Interviewer: Which surface of the target does this nanobody cover?

Designer: A patch of two helices and a loop on the prophage CP4-57 regulatory protein AlpA, from Halomonas. All structures and binding outcomes here are computed, not measured.

Interviewer: The target sequence is: MADPTRAATTGGNDTTAPEKQSASNAWHAWLSVKQLASRYGAHEATIWRWSREGRFVQPVKLAGNLTRWSLSDVESWEQAQREASA

The starting nanobody is: ELQLVESGGGLVQAGGSLTVSCAASGFIFRLFGMGWSRQAPGKERELVAGINSGGRTTYADTVKGRFTISRDNAKNTLYLQMNSLKPEDTAMYYCARLVWNFDTGTWRAYYWGQGTQVTVSG

Co-folded model of the target and the binder:
């Protein structure tokens, strides 16, 4: 999908810079355990257990103790699950 | 595109050691569990070692304590260190990408390399 909300870059020019940090931009979305629980219709504890057991995407510790899952990783994992079920 | 290429097989004497490797490409390696399966002539393929995306390992009872699976996510490479090899370990060893089957509660291999032959004599 095209980036429908190309946000203004925060200072600096990214003409040659990696569009990835800003550019790729909204697709760098992070998911909370609550969002994943809702996404899969599961309890939050289940999401934590799946990750701990290596059966799901590993979360990333961001600044501080903030733990999140990369949306792009989750989507890649979901695609592989669909392929394996075919 | 998606490729799993095994290497490092060969002939080794009983009691010896050997490391086989698997180079992975065409997918995001760090996201998936990986494993080694083996198939001896006339036998069904069996998963002998697995390592999940978080680094936790599992082993078949027949190799536990002798084999060590590991991964290097920076190099997209899976390894199997095999020690104290026995003639019964003679087989084609296949690298596999694994997915957890939530319905059956088991790991399932669904992509395979071409395999590397390990032959243990003596």
């Amino acid at each position: 999908m095209a980036d429908p909300t190309r946000a203004a870059t925060t200072g600096g020019n990214d003409t040659t810079a990696p569009e990835k940090q800003s550019a790729s931009n909204a697709w760098h979305a992070w998911l909370s355990v609550k969002q994943l629980a809702s996404r899969y219709g599961a309890h939050e504890a289940t999401i934590w257990r799946w990750s701990r057991e290596g059966r799901f995407v590993q979360p990333v510790k961001l600044a501080g103790n903030l733990t999140r899952w990369s949306l792009s990783d989750v989507e890649s994992w979901e695609q592989a699950q669909r392929e394996a079920s075919a | 595109e998606l490729q799993l290429v095994e290497s490092g097989g060969g002939l080794v004497q009983a009691g010896g050691s050997l490391t086989v490797s698997c180079a992975a490409s065409g997918f995001i390696f760090r996201l998936f569990g990986m494993g080694w399966s083996r198939q001896a002539p006339g036998k069904e393929r069996e998963l002998v070692a697995g390592i999940n995306s978080g680094g936790r390992t599992t082993y078949a009872d027949t190799v536990k304590g002798r084999f060590t699976i590991s991964r290097d996510n920076a190099k997209n490479t899976l390894y199997l260190q095999m020690n104290s090899l026995k003639p019964e370990d003679t087989a084609m060893y296949y690298c596999a990408r694994l997915v957890w089957n939530f319905d059956t509660g088991t790991w399932r291999a669904y992509y395979w390399g071409q395999g590397t032959q390990v032959t243990v004599s003596g």

Numbering runs sequentially along each chain, without an antibody scheme. Swaps are always in the binder, and each candidate is compared with the parent, the best design so far.

How would L to Y at position 31, with Y to K at position 111, change the interaction? L31, in CDR1, rests on target D73; Y111, in CDR3, grazes target E83.

Designer: It is predicted to weaken it greatly. No reliable binding arrangement emerges, and neither swap can be blamed alone.

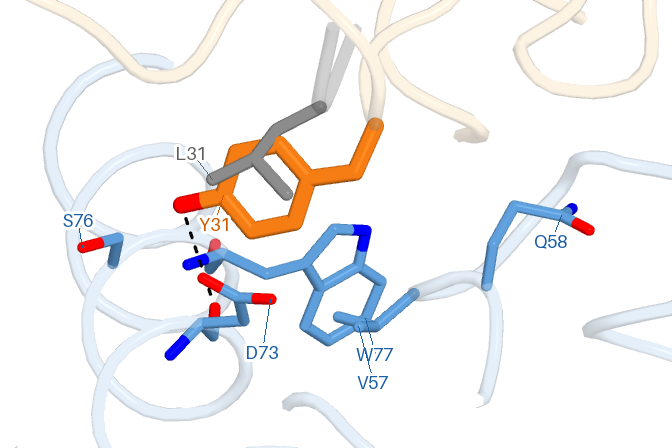
L to Y at position 31 near target D73 and W77, with the old side chain gray, the new one orange and target residues blue. Dashes in these pictures mark polar contacts in a single prediction; the text goes by what most predictions agree on, which may be fewer bonds.

Interviewer: Does G to L at position 54 give AlpA a stronger partner? This CDR2 glycine skims the target's own G54 and Q58.

Designer: Yes, a stronger predicted partner, and it becomes the parent. Leucine settles against both, probably filling space glycine leaves empty. Binder R56 gains a hydrogen bond to target R52's backbone, while binder N52 loses its packing against target G54.

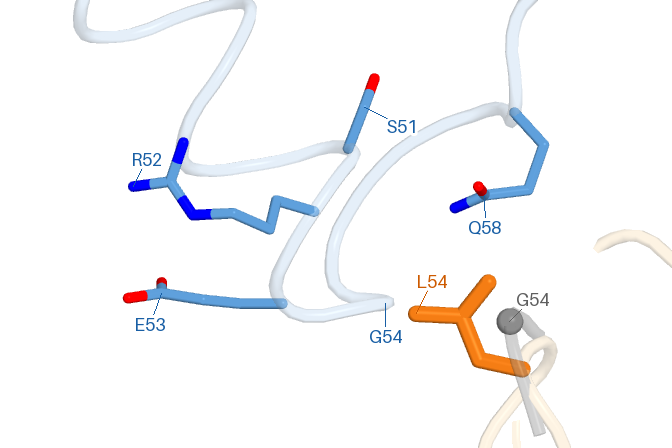
G to L at position 54, beside target G54 and Q58.

Interviewer: Should S to T at position 53 and F to M at position 102 go into affinity maturation? S53 brushes target G54, F56 and Q58; F102, in CDR3, lies against target W50 and W77.

Designer: No; they seem to undermine predicted binding severely, leaving no dependable placement. Losing a ring against two tryptophans may hurt, but threonine could too.

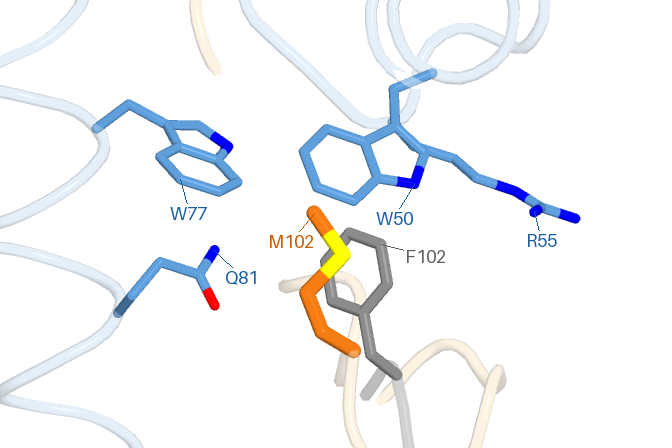
F to M at position 102, near target W50 and W77.

Interviewer: What would F to I at position 102 do alongside Y to R at position 110? F102 meets those tryptophans, and Y110, in CDR3, covers target A84.

Designer: Predicted binding likely wouldn't change, so the parent stays. The binder shifts, with I102 keeping both tryptophans and its backbone hydrogen-bonding to target Q81. R110 bonds to target E83's backbone. These contacts may offset the lost rings.

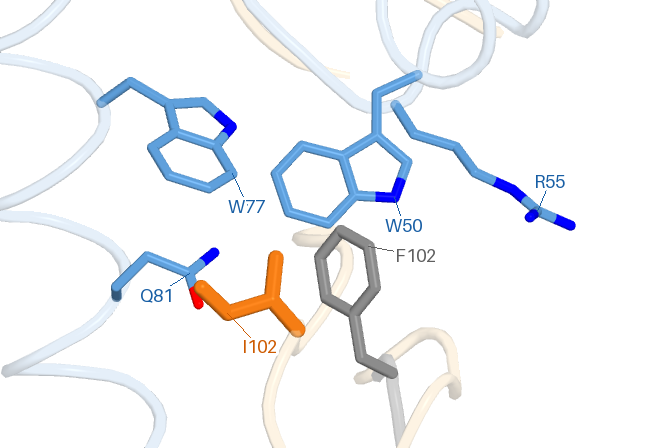
F to I at position 102, near target W50, W77 and Q81.

Interviewer: Does F to L at position 102 alone, against the same tryptophans, make a stronger partner?

Designer: No, a weaker one in the prediction. Leucine keeps target W50 but loses W77, suggesting that spanning both matters.

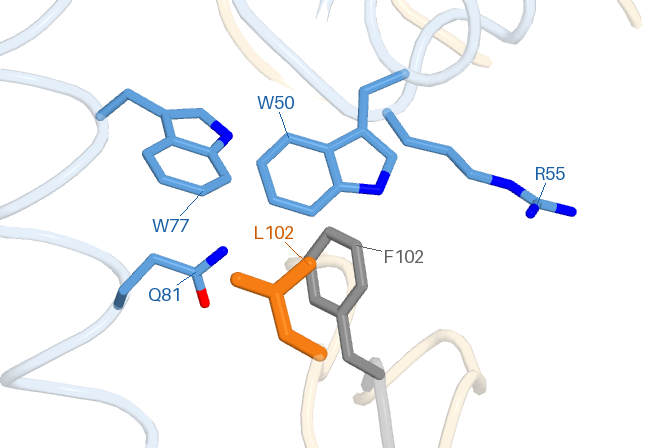
F to L at position 102, near target W50 and W77.

Interviewer: Should Y to R at position 110 go forward by itself, replacing the ring over target A84?

Designer: Optional; computed binding seems unaffected, and the parent stays. Arginine only grazes target E83 and A84, but binder V99 and R108 gain packing against target Q81 and A84, respectively, perhaps compensating.

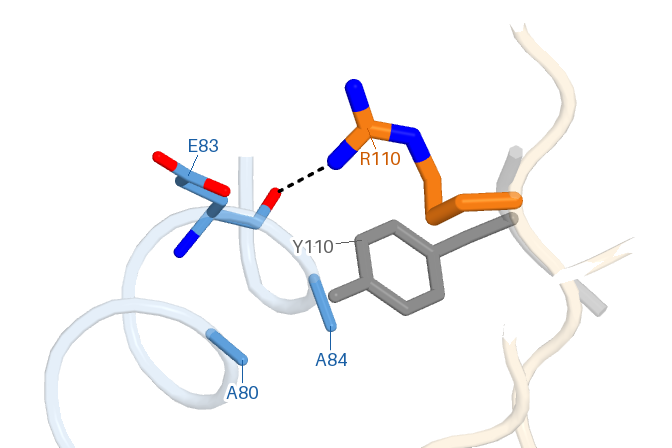
Y to R at position 110, beside target E83 and A84.

Interviewer: How would L to Y at position 31 with R to Y at position 97 change things? L31 touches target D73; R97, in CDR3, forms a salt bridge with target E83.

Designer: They would sharply weaken the modelled interaction. No convincing complex forms, so contacts cannot separate their effects.

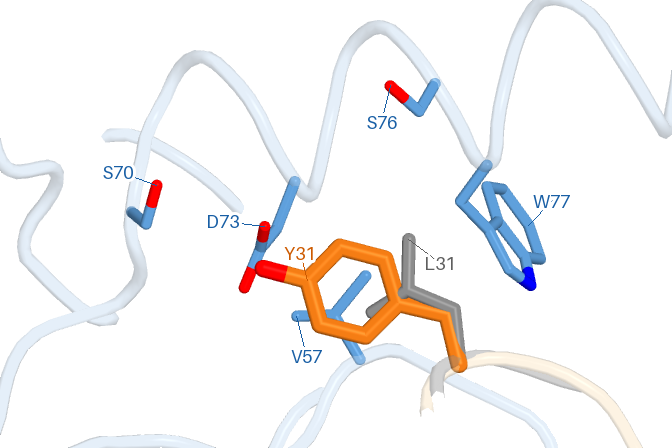
L to Y at position 31, laid onto the parent's pose near target D73 and W77.

Interviewer: Does R to Y at position 97 alone, at that bridge to target E83, give a stronger partner?

Designer: No, a far weaker predicted one, again without a reliable placement. Neutral tyrosine cannot replace arginine's positive charge, so the bridge probably anchors the binder.

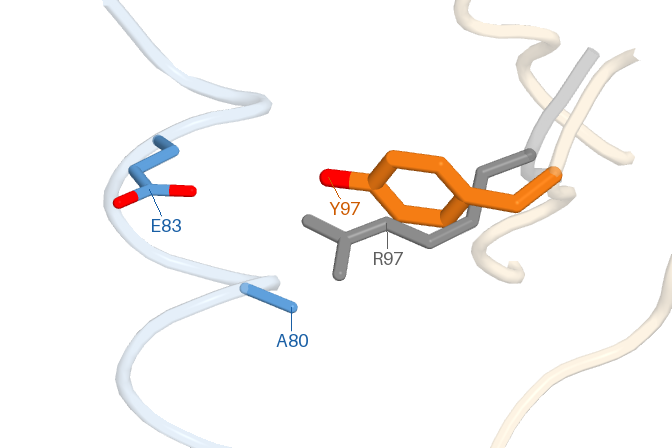
R to Y at position 97, near target A80 and E83.

Interviewer: Should L to Y at position 54 and Y to S at position 110 advance? L54 sits against target G54 and Q58, and Y110 against target A84.

Designer: No; predicted binding suffers badly, and the binder's placement is uncertain. Added bulk at 54 or lost coverage at 110 could be responsible.

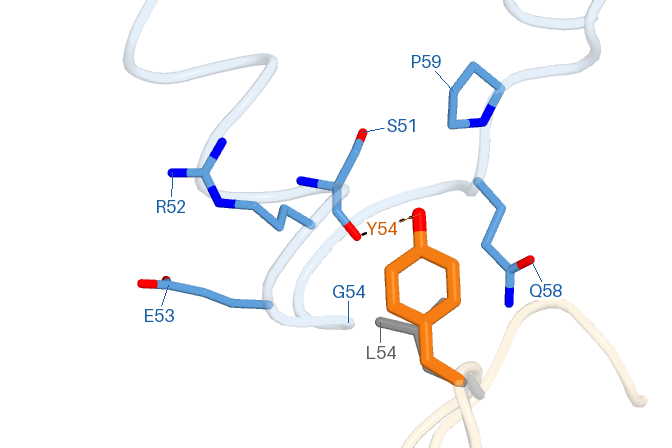
L to Y at position 54, near target G54 and Q58.

Interviewer: What would F to N at position 32 with R to Y at position 56 do? In this parent, F32 contacts target W77 and A80, and R56 bonds to target R52's backbone.

Designer: They would greatly weaken predicted binding, with no trustworthy arrangement. Both a hydrophobic contact and a hydrogen bond are at risk, and either might explain it.

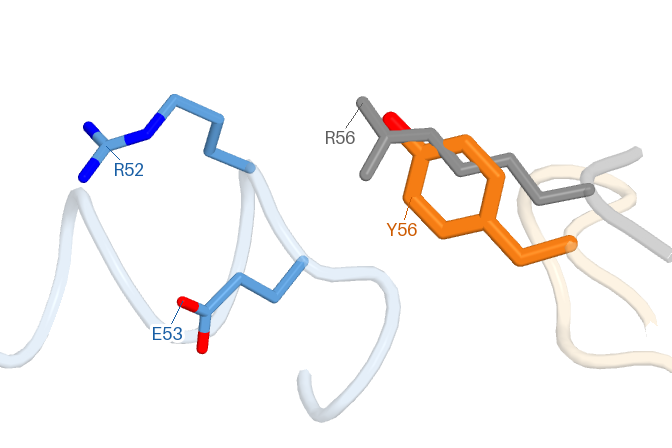
R to Y at position 56, beside target R52 and E53.

Interviewer: Do I to P at position 28 and L to V at position 31 make a stronger partner? In CDR1, I28 skims target D73 and S76, while L31 rests on D73.

Designer: Yes, a stronger one as modelled, and both enter the parent. P28 and binder F32 now pack against target S76, while V31 keeps target D73. Compact side chains and proline's rigidity may seat the loop better, though neither swap earns separate credit.

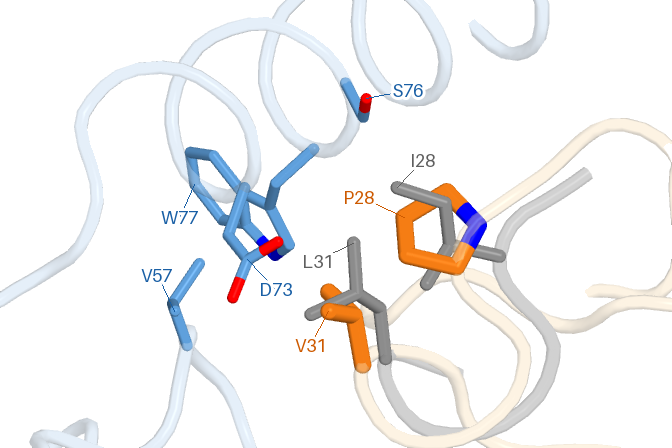
L to V at position 31 and I to P at position 28, near target D73 and S76.

Interviewer: Should Y to N at position 110 go into maturation? Y110 now covers target A80, E83 and A84.

Designer: Optional; predicted binding seems unchanged, so tyrosine stays. Asparagine hydrogen-bonds to target E83 and A80's backbone and still touches A84. Binder V99 loses its packing there and R108 its hydrogen bond, so gains and losses may cancel.

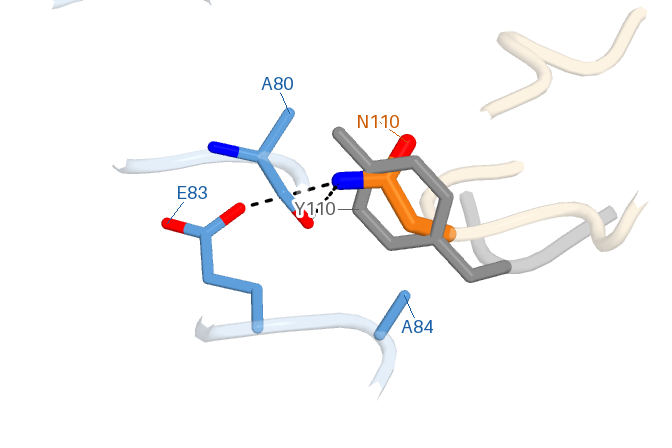
Y to N at position 110, beside target A80, E83 and A84.

Interviewer: How would P to D at position 28, where proline meets target S76, change the interaction?

Designer: It is expected to weaken it greatly, leaving no dependable placement. Aspartate may repel nearby target D73, and the loop may also miss proline's constraint.

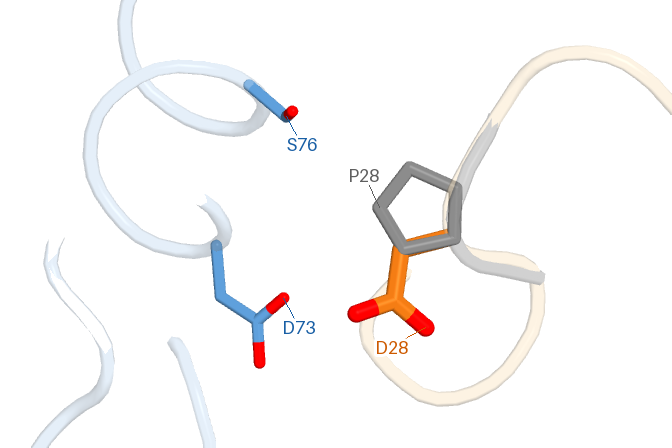
P to D at position 28, laid onto the parent's pose near target D73 and S76.

Interviewer: Does L to Y at position 54 with R to Q at position 108 give a stronger partner? L54 contacts target G54 and Q58; R108, in CDR3, bonds to target A84's backbone.

Designer: No, a far weaker predicted one. Y54 bonds to target S51's backbone and lies against S51, R52 and Q58, but leaves target G54. Q108 merely brushes target A84. Either loss might outweigh the new contacts.

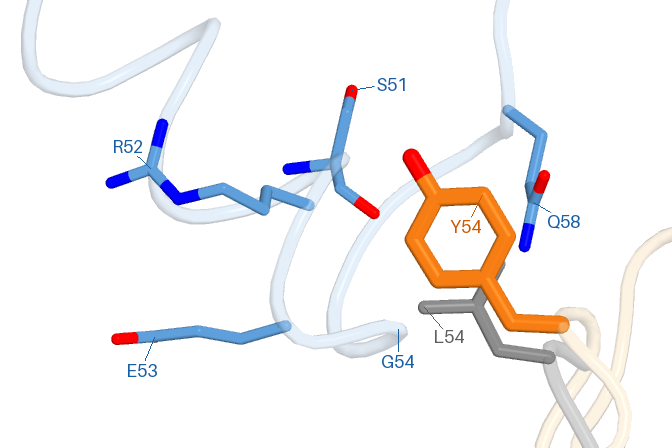
L to Y at position 54, near target S51, R52 and Q58.

Interviewer: Should P to L at position 28 advance, replacing the proline against target S76?

Designer: No; it seems to undermine computed binding severely. Leucine only skims target S72, D73 and S76. Binder F32 loses target S76, although V31 gains target W77. Since charged and hydrophobic replacements both fare badly, proline's shape probably matters.

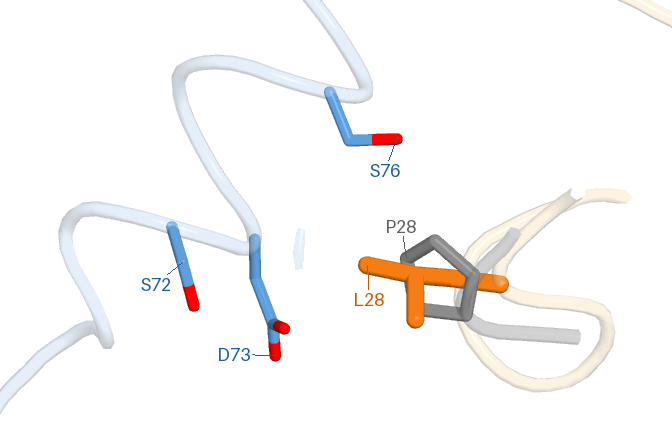
P to L at position 28, near target S72, D73 and S76.

Interviewer: What would S to N at position 53 with Y to W at position 110 do? S53 lightly touches target G54, F56 and Q58; Y110 covers target A80, E83 and A84.

Designer: They would strengthen predicted binding, and this candidate becomes the parent. N53 nestles against target G54 and Q58, hydrogen-bonding to Q58 and F56's backbone. W110 covers target E83 and A84. The longer amide plausibly reaches partners serine cannot, but its contribution isn't isolated.

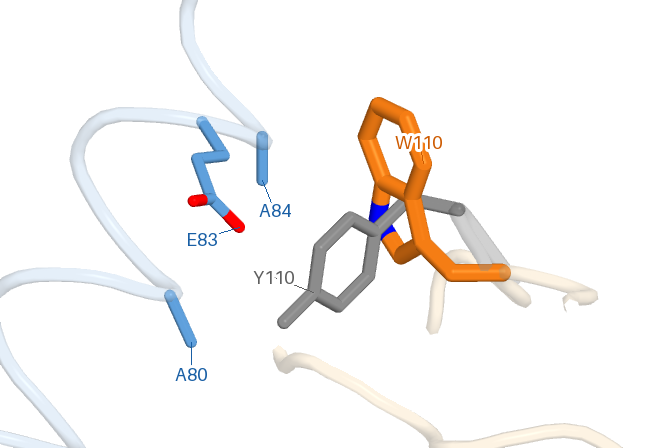
Y to W at position 110, beside target A80, E83 and A84.

Interviewer: Do V to K at position 31 and W to Q at position 100 make a stronger partner? V31 touches target D73. W100, in CDR3, lies against target R55, and its backbone bonds to target Q81.

Designer: No, a much weaker one in the prediction, with no reliable complex. Lysine may fit poorly despite the nearby acid, or target R55 may need an aromatic face.

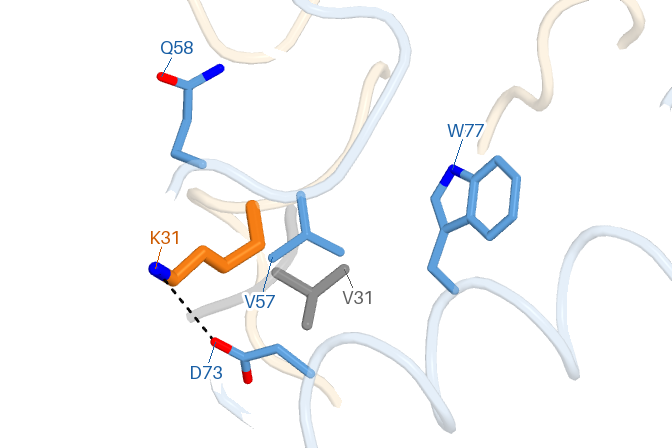
V to K at position 31, near target D73 and W77.

Interviewer: Should W to Y at position 100 and F to Y at position 102 go forward? W100 engages target R55 and Q81, while F102 spans target W50 and W77.

Designer: Optional; modelled binding seems unaffected, and the parent stays. The binder shifts but keeps those contacts, probably because both positions remain aromatic. Y102 also meets target R55 and bonds to its backbone, and binder N52 bonds to target E53's backbone, without evident benefit.

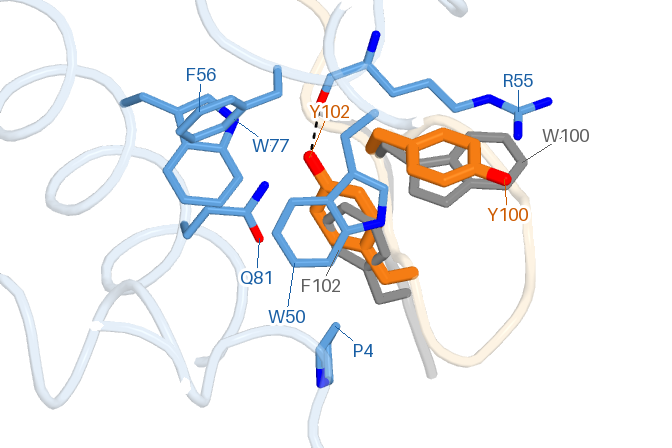
F to Y at position 102 and W to Y at position 100, near target W50, R55 and W77.

Interviewer: How would R to G at position 30 with R to Y at position 108 change the interaction? R30, in CDR1, forms a salt bridge with target D73; R108 bonds to target A84's backbone.

Designer: They would weaken it greatly, by prediction. G30 makes no lasting contact, and the binder shifts, bringing Y108 against target A8 and A84 and binder W107 against target P4. The lost bridge is a plausible cause, though either swap could contribute.

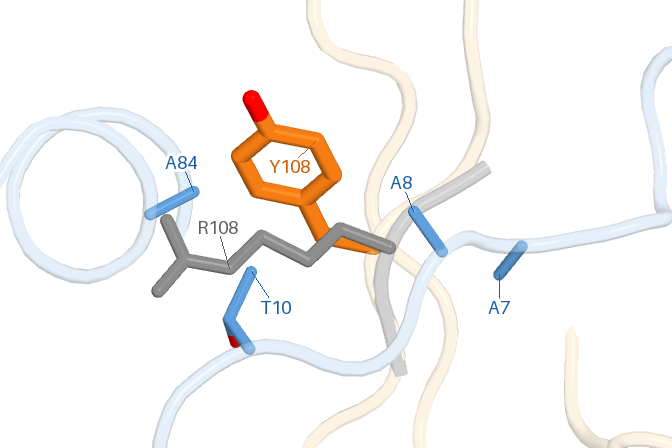
R to Y at position 108, with the parent laid onto the new pose near target A8 and A84.

Interviewer: Which candidate is best overall?

Designer: The one carrying P28, V31, N53, L54 and W110. It is predicted to bind far better than the start, with a confidently modelled interface.

Its sequence is: ELQLVESGGGLVQAGGSLTVSCAASGFPFRVFGMGWSRQAPGKERELVAGINNLGRTTYADTVKGRFTISRDNAKNTLYLQMNSLKPEDTAMYYCARLVWNFDTGTWRAWYWGQGTQVTVSG

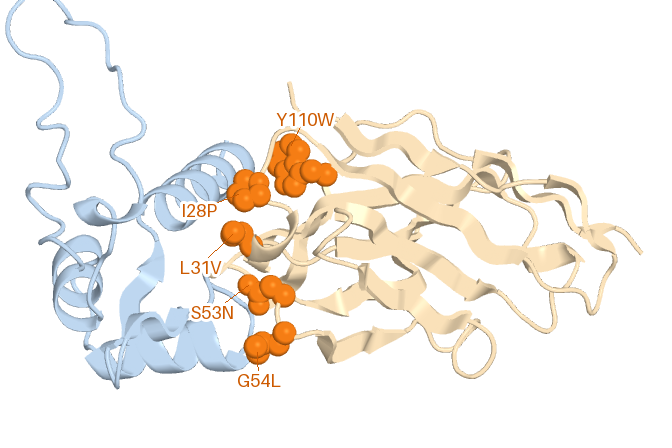
The whole final complex, with the target pale blue, the binder pale orange and side chains that differ from the start as orange spheres.

Interviewer: What does this target want from a binder?

Designer: The predictions favor arginines facing its acids: R97 at target E83 and, less certainly, R30 at target D73. Along that helix, they favor compact P28 and V31, with F32 against target W77 and A80. Around the target's loop, they favor a hydrogen-bonding amide at 53 and leucine at 54, with binder R56 reaching the adjacent backbone.

In CDR3, they favor an aromatic at 100 against target R55, a side chain at 102 spanning target W50 and W77, and R108 at target A84's backbone. Position 110 tolerates varied chemistry.

They disfavor tyrosine at 97, leucine at 102, and aspartate or leucine at 28. Tyrosine at 31 or 54 also looks risky, though that evidence comes only from paired swaps.